# Minibinder substitutions against N-acyltransferase YncA

The target is N-acyltransferase YncA from Micrococcales.

Target sequence: MTRVREMTAADWPQIEAIFAAGIAGGEATFETTTPSWEQFDAGKIPDARLVAVADTGAVVGWAAASPVSTRAVYRGVIEHSVYIHPAHHGKGVGRLLLEAFIDAAEEAGYWTIQSSIFPENTTSLRLHERAGFRIVGRRERIARSQLGPHAGIWRDTIVVERRSTRTETSLPHERQQADRPVRLRPQCRSIPDGRRLSASPRR

Starting minibinder: DDDDDDDDVMYARIGNTLLVFAEIEDEEDAPRIARRLARKFVRRLRRRGLEVRRIKFFFELPDGSEIRLTIRN

Co-folded model of the target and the binder:
Amino acid sequence: MTRVREMTAADWPQIEAIFAAGIAGGEATFETTTPSWEQFDAGKIPDARLVAVADTGAVVGWAAASPVSTRAVYRGVIEHSVYIHPAHHGKGVGRLLLEAFIDAAEEAGYWTIQSSIFPENTTSLRLHERAGFRIVGRRERIARSQLGPHAGIWRDTIVVERRSTRTETSLPHERQQADRPVRLRPQCRSIPDGRRLSASPRR
Amino acid sequence: DDDDDDDDVMYARIGNTLLVFAEIEDEEDAPRIARRLARKFVRRLRRRGLEVRRIKFFFELPDGSEIRLTIRN
């Protein structure tokens, strides 16, 4: 049985291993190396940092988000990432993490959650549609893959987003300056858990 | 007591919300199953000194469609 809890710094070795596997697979991200914990911690919003944990206590997935921009006008707009340990794909962990992430992020007052998904990752696209994301559009040949089976190829991405239903007129009340930039153009984030769910959005 | 929560039930507690994911055969069963699961999880949380304000259920039907419902405290 899989549970979700808040991430701690002690989880990092397992989180990094899962992140590295996603990078090596070339279907989840344009990243080529994992960050340090310090870089990850500085780059992610403090809310909605989650891990999925198996009965053995092992971390089998993680979710977190970054601001889409350091500019104050985008405060409350985030881009999320969900990664699942390869041995646990197709077992519903991605859906569990994504829905838990959405709830935590909206409870914390975030207005919009975005993600960029490779068109070939149809499972992630279906999962996001089921979770209430809409397809915003397709960006053609927007970035060049450096690793995996698509190395050297300019790849399309599909942008999806979900608007909070809780705080349509509110922003986080504290004035958060973006002291520490996240990469201003985070590229494709996806959910490697690909096989579990067929999706139809529902209300 | 008994630990049949392994019967394809997954869950997450985030703040004051419990999220529960389960497969069910019929949409008509959803309210009854939700009340049964809610009692089970509330009891389990109370043994740990924890409470939640709401439980959100995500039920998957055999055709892949989903029923969502919430029980509030």

All structures and effects of sequence changes are computed predictions, not measurements.

## Mutant 1: V9T, M10L, F21V, K56R

The predicted outcome of these substitutions is a gain in binding over the starting design, which the model cannot place reliably on the target.

Binder Leu10, on strand 1, now rests against target Thr2, Val93 and Leu96, while Val21, on strand 2, meets target Gly92 and Leu96. Both suit this largely nonpolar patch. On binder strand 3, positively charged Arg56 forms salt bridges with target Glu99 and Asp103. The binder's loop residue Thr9 only grazes target Met1 and Thr2. No single substitution can take the credit, and all four carry forward in the new reference.

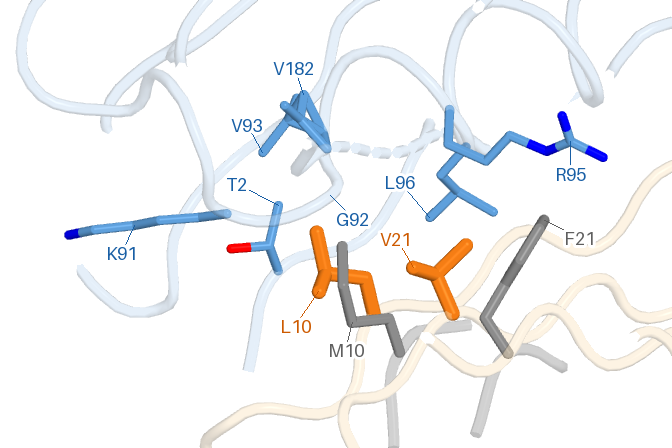
M10L and F21V near target Thr2, Gly92, Val93 and Leu96, with old side chains gray, new ones orange and target residues blue. Only one of the repeated predictions is pictured each time, with dashes for its possible hydrogen bonds; the text counts only contacts that most of the models share.

## Mutant 2: L10F, R13L, E66L, R68S

For this mutant, predicted affinity falls sharply relative to the reference, which is retained.

No reliable placement remains. On binder strand 4, Leu66 cannot replace the salt bridge from Glu66 to target Arg95. Binder Phe10 may also crowd the patch that Leu10 fills. Binder Arg68 hydrogen-bonds to the backbone of target Arg130 but sits near the like-charged Arg95, so serine removes both an attraction and a possible repulsion. Binder Arg13 has no consistent contact to lose.

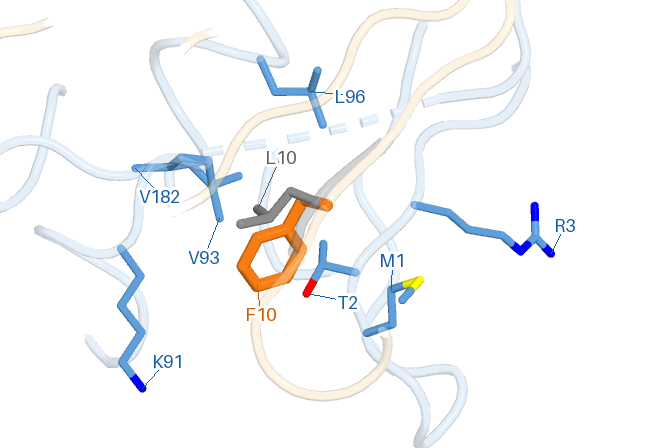
L10F overlaid on the reference pose, near target Thr2, Val93 and Leu96.

## Mutant 3: A12Q, R13D, F41Y, E66Q

Built from the reference, this mutant is predicted to be much the weaker binder and is dropped.

Binder Ala12 lies against target Val4 and Leu96, a nonpolar spot that may not accommodate a longer, polar glutamine. Binder Gln66 lacks the charge that pairs with target Arg95. F41Y adds a hydroxyl to the helix residue touching target Met1, and R13D reverses a charge with no steady partner. The complex becomes uncertain, leaving these effects unresolved.

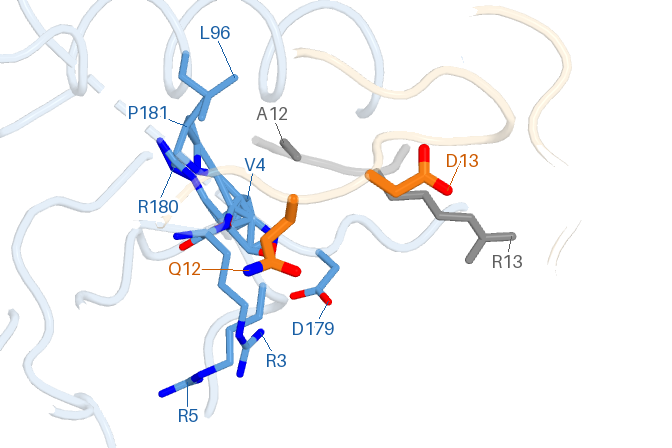
A12Q and R13D overlaid on the reference pose, near target Arg3, Val4, Arg5 and Leu96.

## Mutant 4: T9V, Y11P, I14A, L19Y

For this mutant, binding probably deteriorates greatly, so the reference stays.

Binder Tyr11 makes backbone hydrogen bonds with target Thr2 and Val4, pairing strand with strand. Proline has no amide hydrogen to donate, making it a likely reason the model finds no dependable complex. Binder Ala14 also offers less surface than isoleucine to target Ala100, Asp103 and Ala104, while Tyr19 puts a large ring where leucine meets target Glu99 and Ala100. T9V alters only a marginal contact.

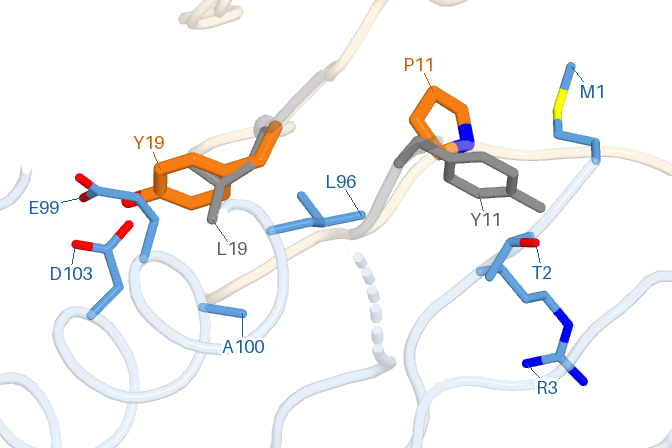
L19Y and Y11P overlaid on the reference pose, near target Met1, Thr2, Arg3, Glu99 and Ala100.

## Mutant 5: I14V, E60L

Modeled together, I14V and E60L appear to enhance binding greatly, and this mutant becomes the reference.

Binder Val14, one carbon smaller than isoleucine, keeps the contacts with target Ala100, Asp103 and Ala104. On strand 3, Leu60 brushes target Lys91 and Gly92, where glutamate has no steady contact. The binder also shifts: its Asp6 reaches target Met1, and its Asp7 and Thr9 gain backbone hydrogen bonds to target Met1 and Thr2, respectively. This longer backbone pairing may explain the gain, though either substitution could drive the shift.

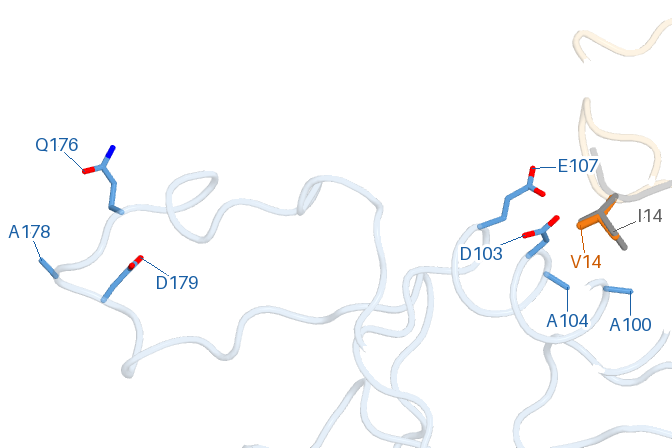
I14V near target Ala100, Asp103, Ala104 and Glu107.

## Mutant 6: G15H, V21S

The predicted binding outlook for this pair is strongly negative, and neither substitution is kept.

Binder Ser21 puts a hydroxyl where valine covers target Gly92 and Leu96, probably weakening the hydrophobic contact. Binder Gly15 lies in a loop just within reach of target Glu107, and histidine may restrict a turn that relies on glycine's flexibility. Either could account for the loss of a defined complex.

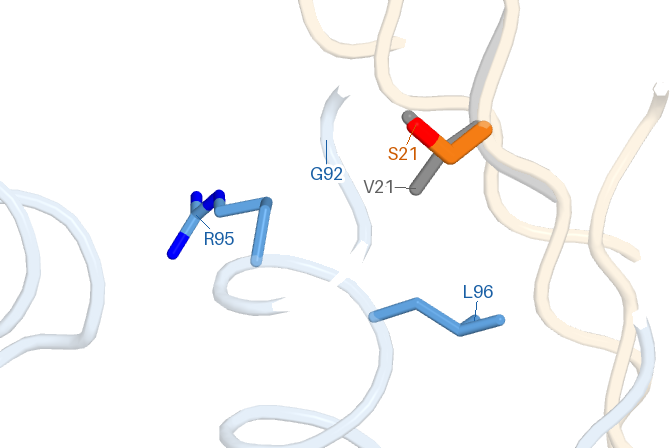
V21S overlaid on the reference pose, near target Gly92, Arg95 and Leu96.

## Mutant 7: V14I, V21I, E23S, L60I

The computed outcome is a large loss of binding, and the reference stands.

The placement becomes unreliable despite mostly conservative changes. Binder Ile14 is compatible with the complex in mutant 1, so its return is an incomplete explanation. Binder Ile21 adds bulk against target Gly92 and Leu96, while E23S and L60I alter faint contacts around target Lys91. The contacts do not explain so large a drop.

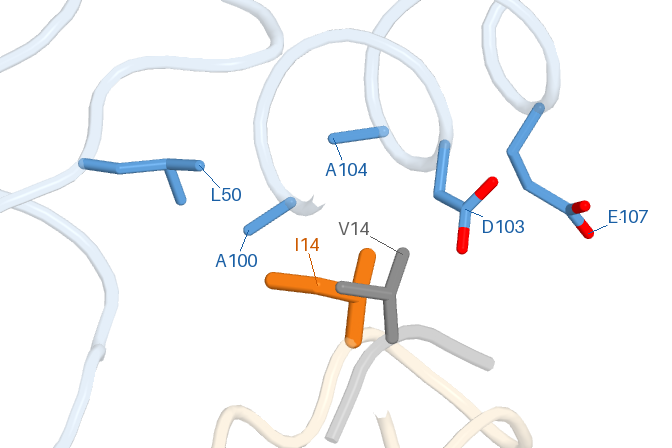
V14I near target Ala100, Asp103 and Ala104.

## Mutant 8: L19F, F58G

With these substitutions, predicted affinity falls far below that of the reference, which stays.

Binder Phe58, on strand 3, lies against target Arg95 and Glu99, whose side chains offer nonpolar stems. Glycine removes that cover and tends to destabilize strands. Binder Phe19, like tyrosine earlier, may be too bulky for leucine's place beside target Glu99 and Ala100. The model no longer settles on a complex.

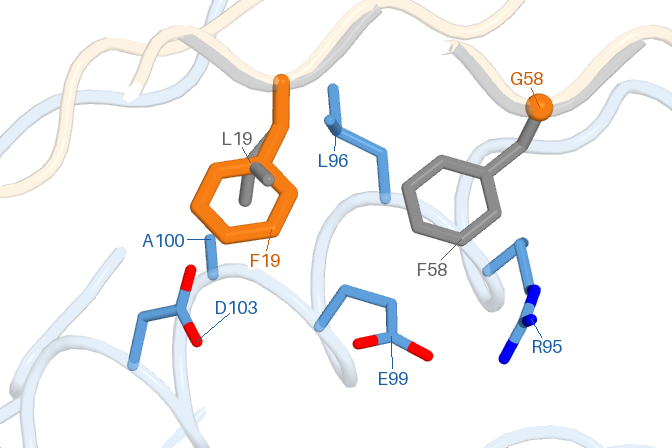
L19F and F58G overlaid on the reference pose, near target Arg95, Glu99 and Ala100.

## Mutant 9: A12L, L19M, L60I, E66A

This mutant is expected to be a far weaker binder than the reference and is set aside.

Leucine at binder position 12 is nonpolar, yet its mutant loses a reliable placement just as the glutamine one does, hinting at limited room beside target Val4 and Leu96. However, E66A also removes the salt bridge to target Arg95, L19M puts a more flexible chain against target Ala100, and L60I changes a light contact. The cause is not isolated.

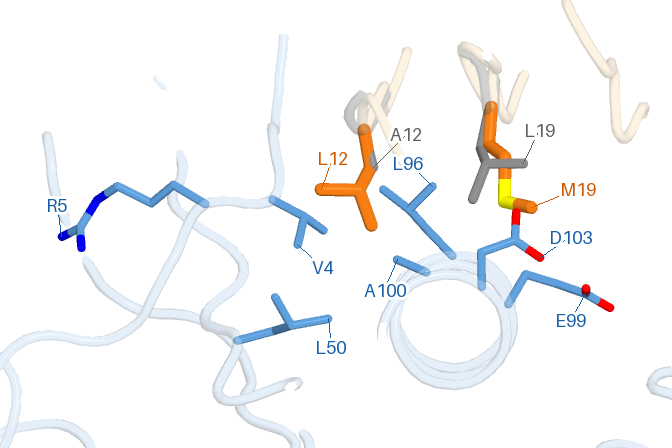
A12L and L19M overlaid on the reference pose, near target Val4, Leu96, Glu99 and Ala100.

## Mutant 10: Y11E, V14F

Here binding probably deteriorates severely, leaving the reference unchanged.

Binder Glu11 can still form backbone hydrogen bonds, but lacks the tyrosine ring that lies along target Met1, Thr2 and Arg3. Binder Phe14 may be too large to sit where valine approaches target Ala100 and Ala104. No trustworthy complex remains to distinguish these explanations.

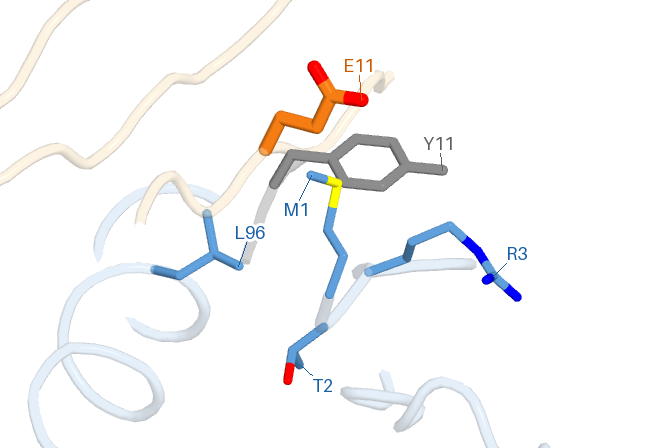
Y11E near target Met1, Thr2 and Arg3.

## Mutant 11: D7F, F58N

In the model, this pair appears to impair binding heavily, and it is not carried forward.

Binder Asp7 holds target Met1 through its backbone, a bond phenylalanine could in principle keep. Binder Asn58 is small and polar, and gives up the broad ring contact with target Arg95 and Glu99. As with glycine there, the placement becomes uncertain, which suggests that the ring matters.

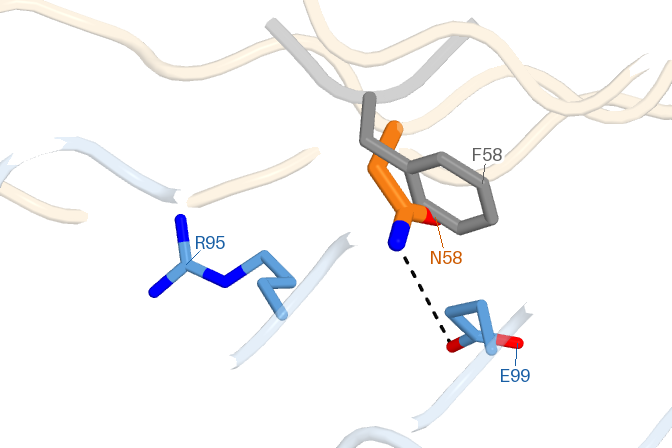
F58N near target Arg95 and Glu99.

## Mutant 12: D8N, E23P

The predicted binding outlook for this pair is positive, and both substitutions enter the reference.

Binder loop position 8 has no steady target contact before or after. On strand 2, Pro23 gives up glutamate's faint contact with target Gly90 and Lys91. Elsewhere, binder Val21 gains contact with target Arg95, and Arg68 now leans against target Arg130. Binder Asp6 and Asp7 lose their grip on target Met1, and Leu10 leaves target Gly92. The benefit seems indirect, perhaps from a subtle reseating, and shows that the bond from Asp7 is dispensable.

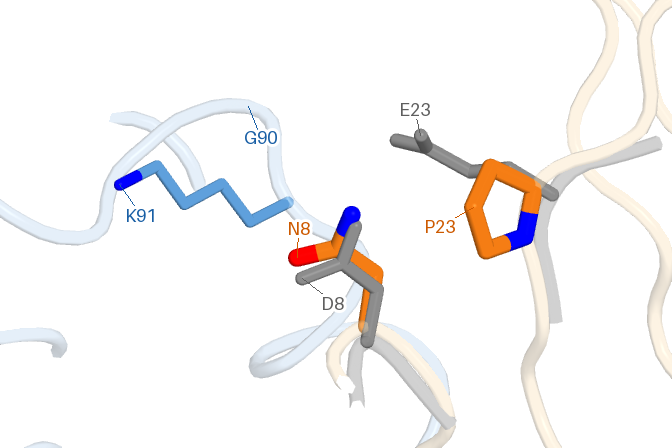
E23P and D8N, with target Gly90 and Lys91.

## Mutant 13: D26S, L50I

The predicted outcome is no real change in binding, so the reference is kept.

Both positions lie in binder loops, and neither the old nor the new side chains touch the target consistently, which fits the neutral result.

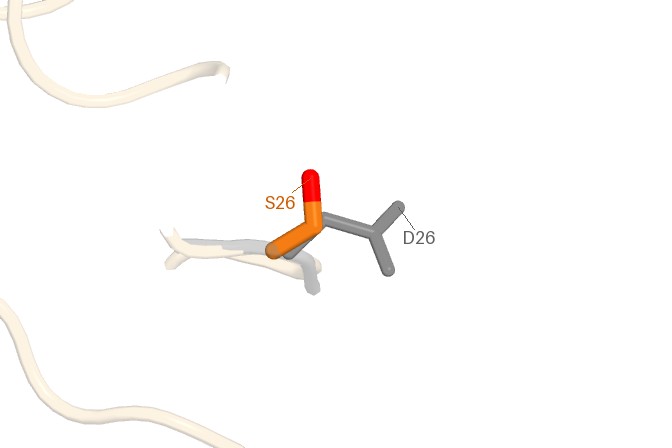
D26S, with no target residue close enough to be drawn.

## Mutant 14: D6A, L10E

For this mutant, computed affinity falls steeply, and the reference stays.

Binder Asp6 only skims target Met1, whereas Leu10 nestles against target Thr2, Val93 and Leu96. Burying a glutamate's charge in that hydrophobic patch would be costly, making L10E the likelier reason that no clear complex emerges.

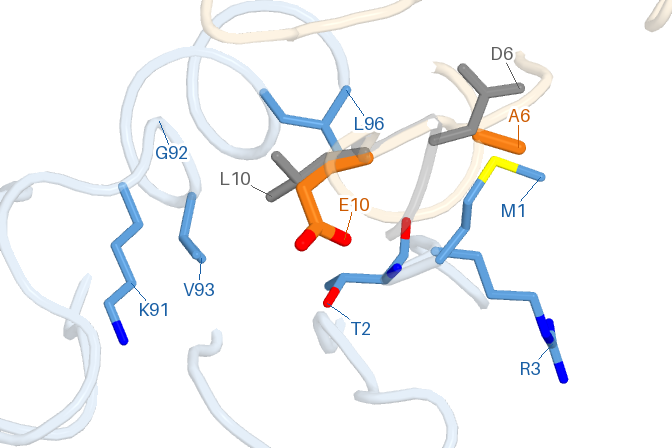
L10E and D6A overlaid on the reference pose, near target Met1, Thr2, Val93 and Leu96.

## Mutant 15: V14W, V21N

Relative to the reference, this mutant is predicted to be much the weaker binder and is discarded.

Binder Trp14 brings a bulky ring to valine's place against target Ala100, Asp103 and Ala104. Binder Asn21 puts a polar amide where valine meets target Gly92, Arg95 and Leu96. Crowding and lost hydrophobic contact may both contribute to the unreliable placement.

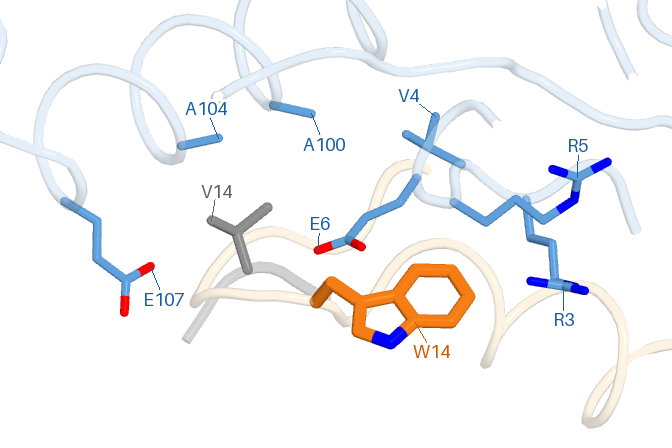
V14W overlaid on the reference pose, near target Ala100, Ala104 and Glu107.

## What this target wants from a binder

The best design is mutant 12, carrying D8N, V9T, M10L, I14V, F21V, E23P, K56R and E60L. It has a confidently modeled interface and far better predicted binding than the start.

Final sequence: DDDDDDDNTLYARVGNTLLVVAPIEDEEDAPRIARRLARKFVRRLRRRGLEVRRIRFFFLLPDGSEIRLTIRN

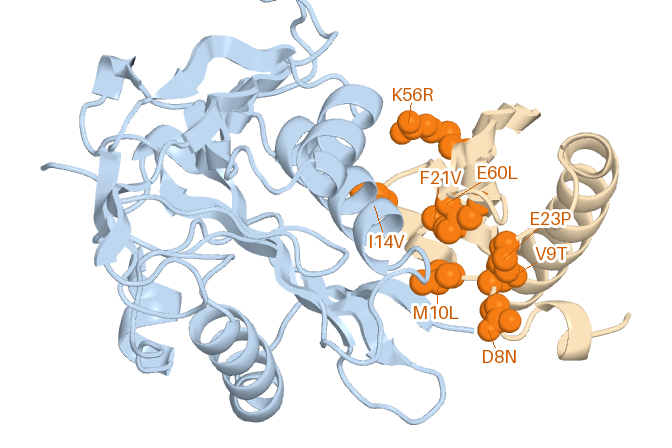
The final complex, with the target pale blue, the binder pale orange and side chains that differ from the start as orange spheres.

The predictions favor a binder sheet that pairs with the target's N-terminal strand and covers the helix from Val93 to Ala104. Binder Thr9 and Tyr11 supply backbone hydrogen bonds to target Thr2 and Val4, while Tyr11 and Phe41 lie against target Met1. Small or medium aliphatic binder residues fit the nonpolar center: Leu10, Ala12 and Val21 around target Leu96, and Val14 and Leu19 around target Ala100.

Beside that center, the favored design lays Phe58 over target Arg95 and Glu99 and matches charges, with Arg56 facing target Glu99 and Asp103, and Glu66 facing target Arg95. Binder Arg68 adds a hydrogen bond to the backbone of target Arg130.

The predictions argue against proline in the pairing strand, aromatic rings or polar groups at the aliphatic positions, and removing the binder's Tyr11 ring, Phe58 ring or Glu66 charge. Every mutant carries several substitutions, so these preferences are inferred from combinations.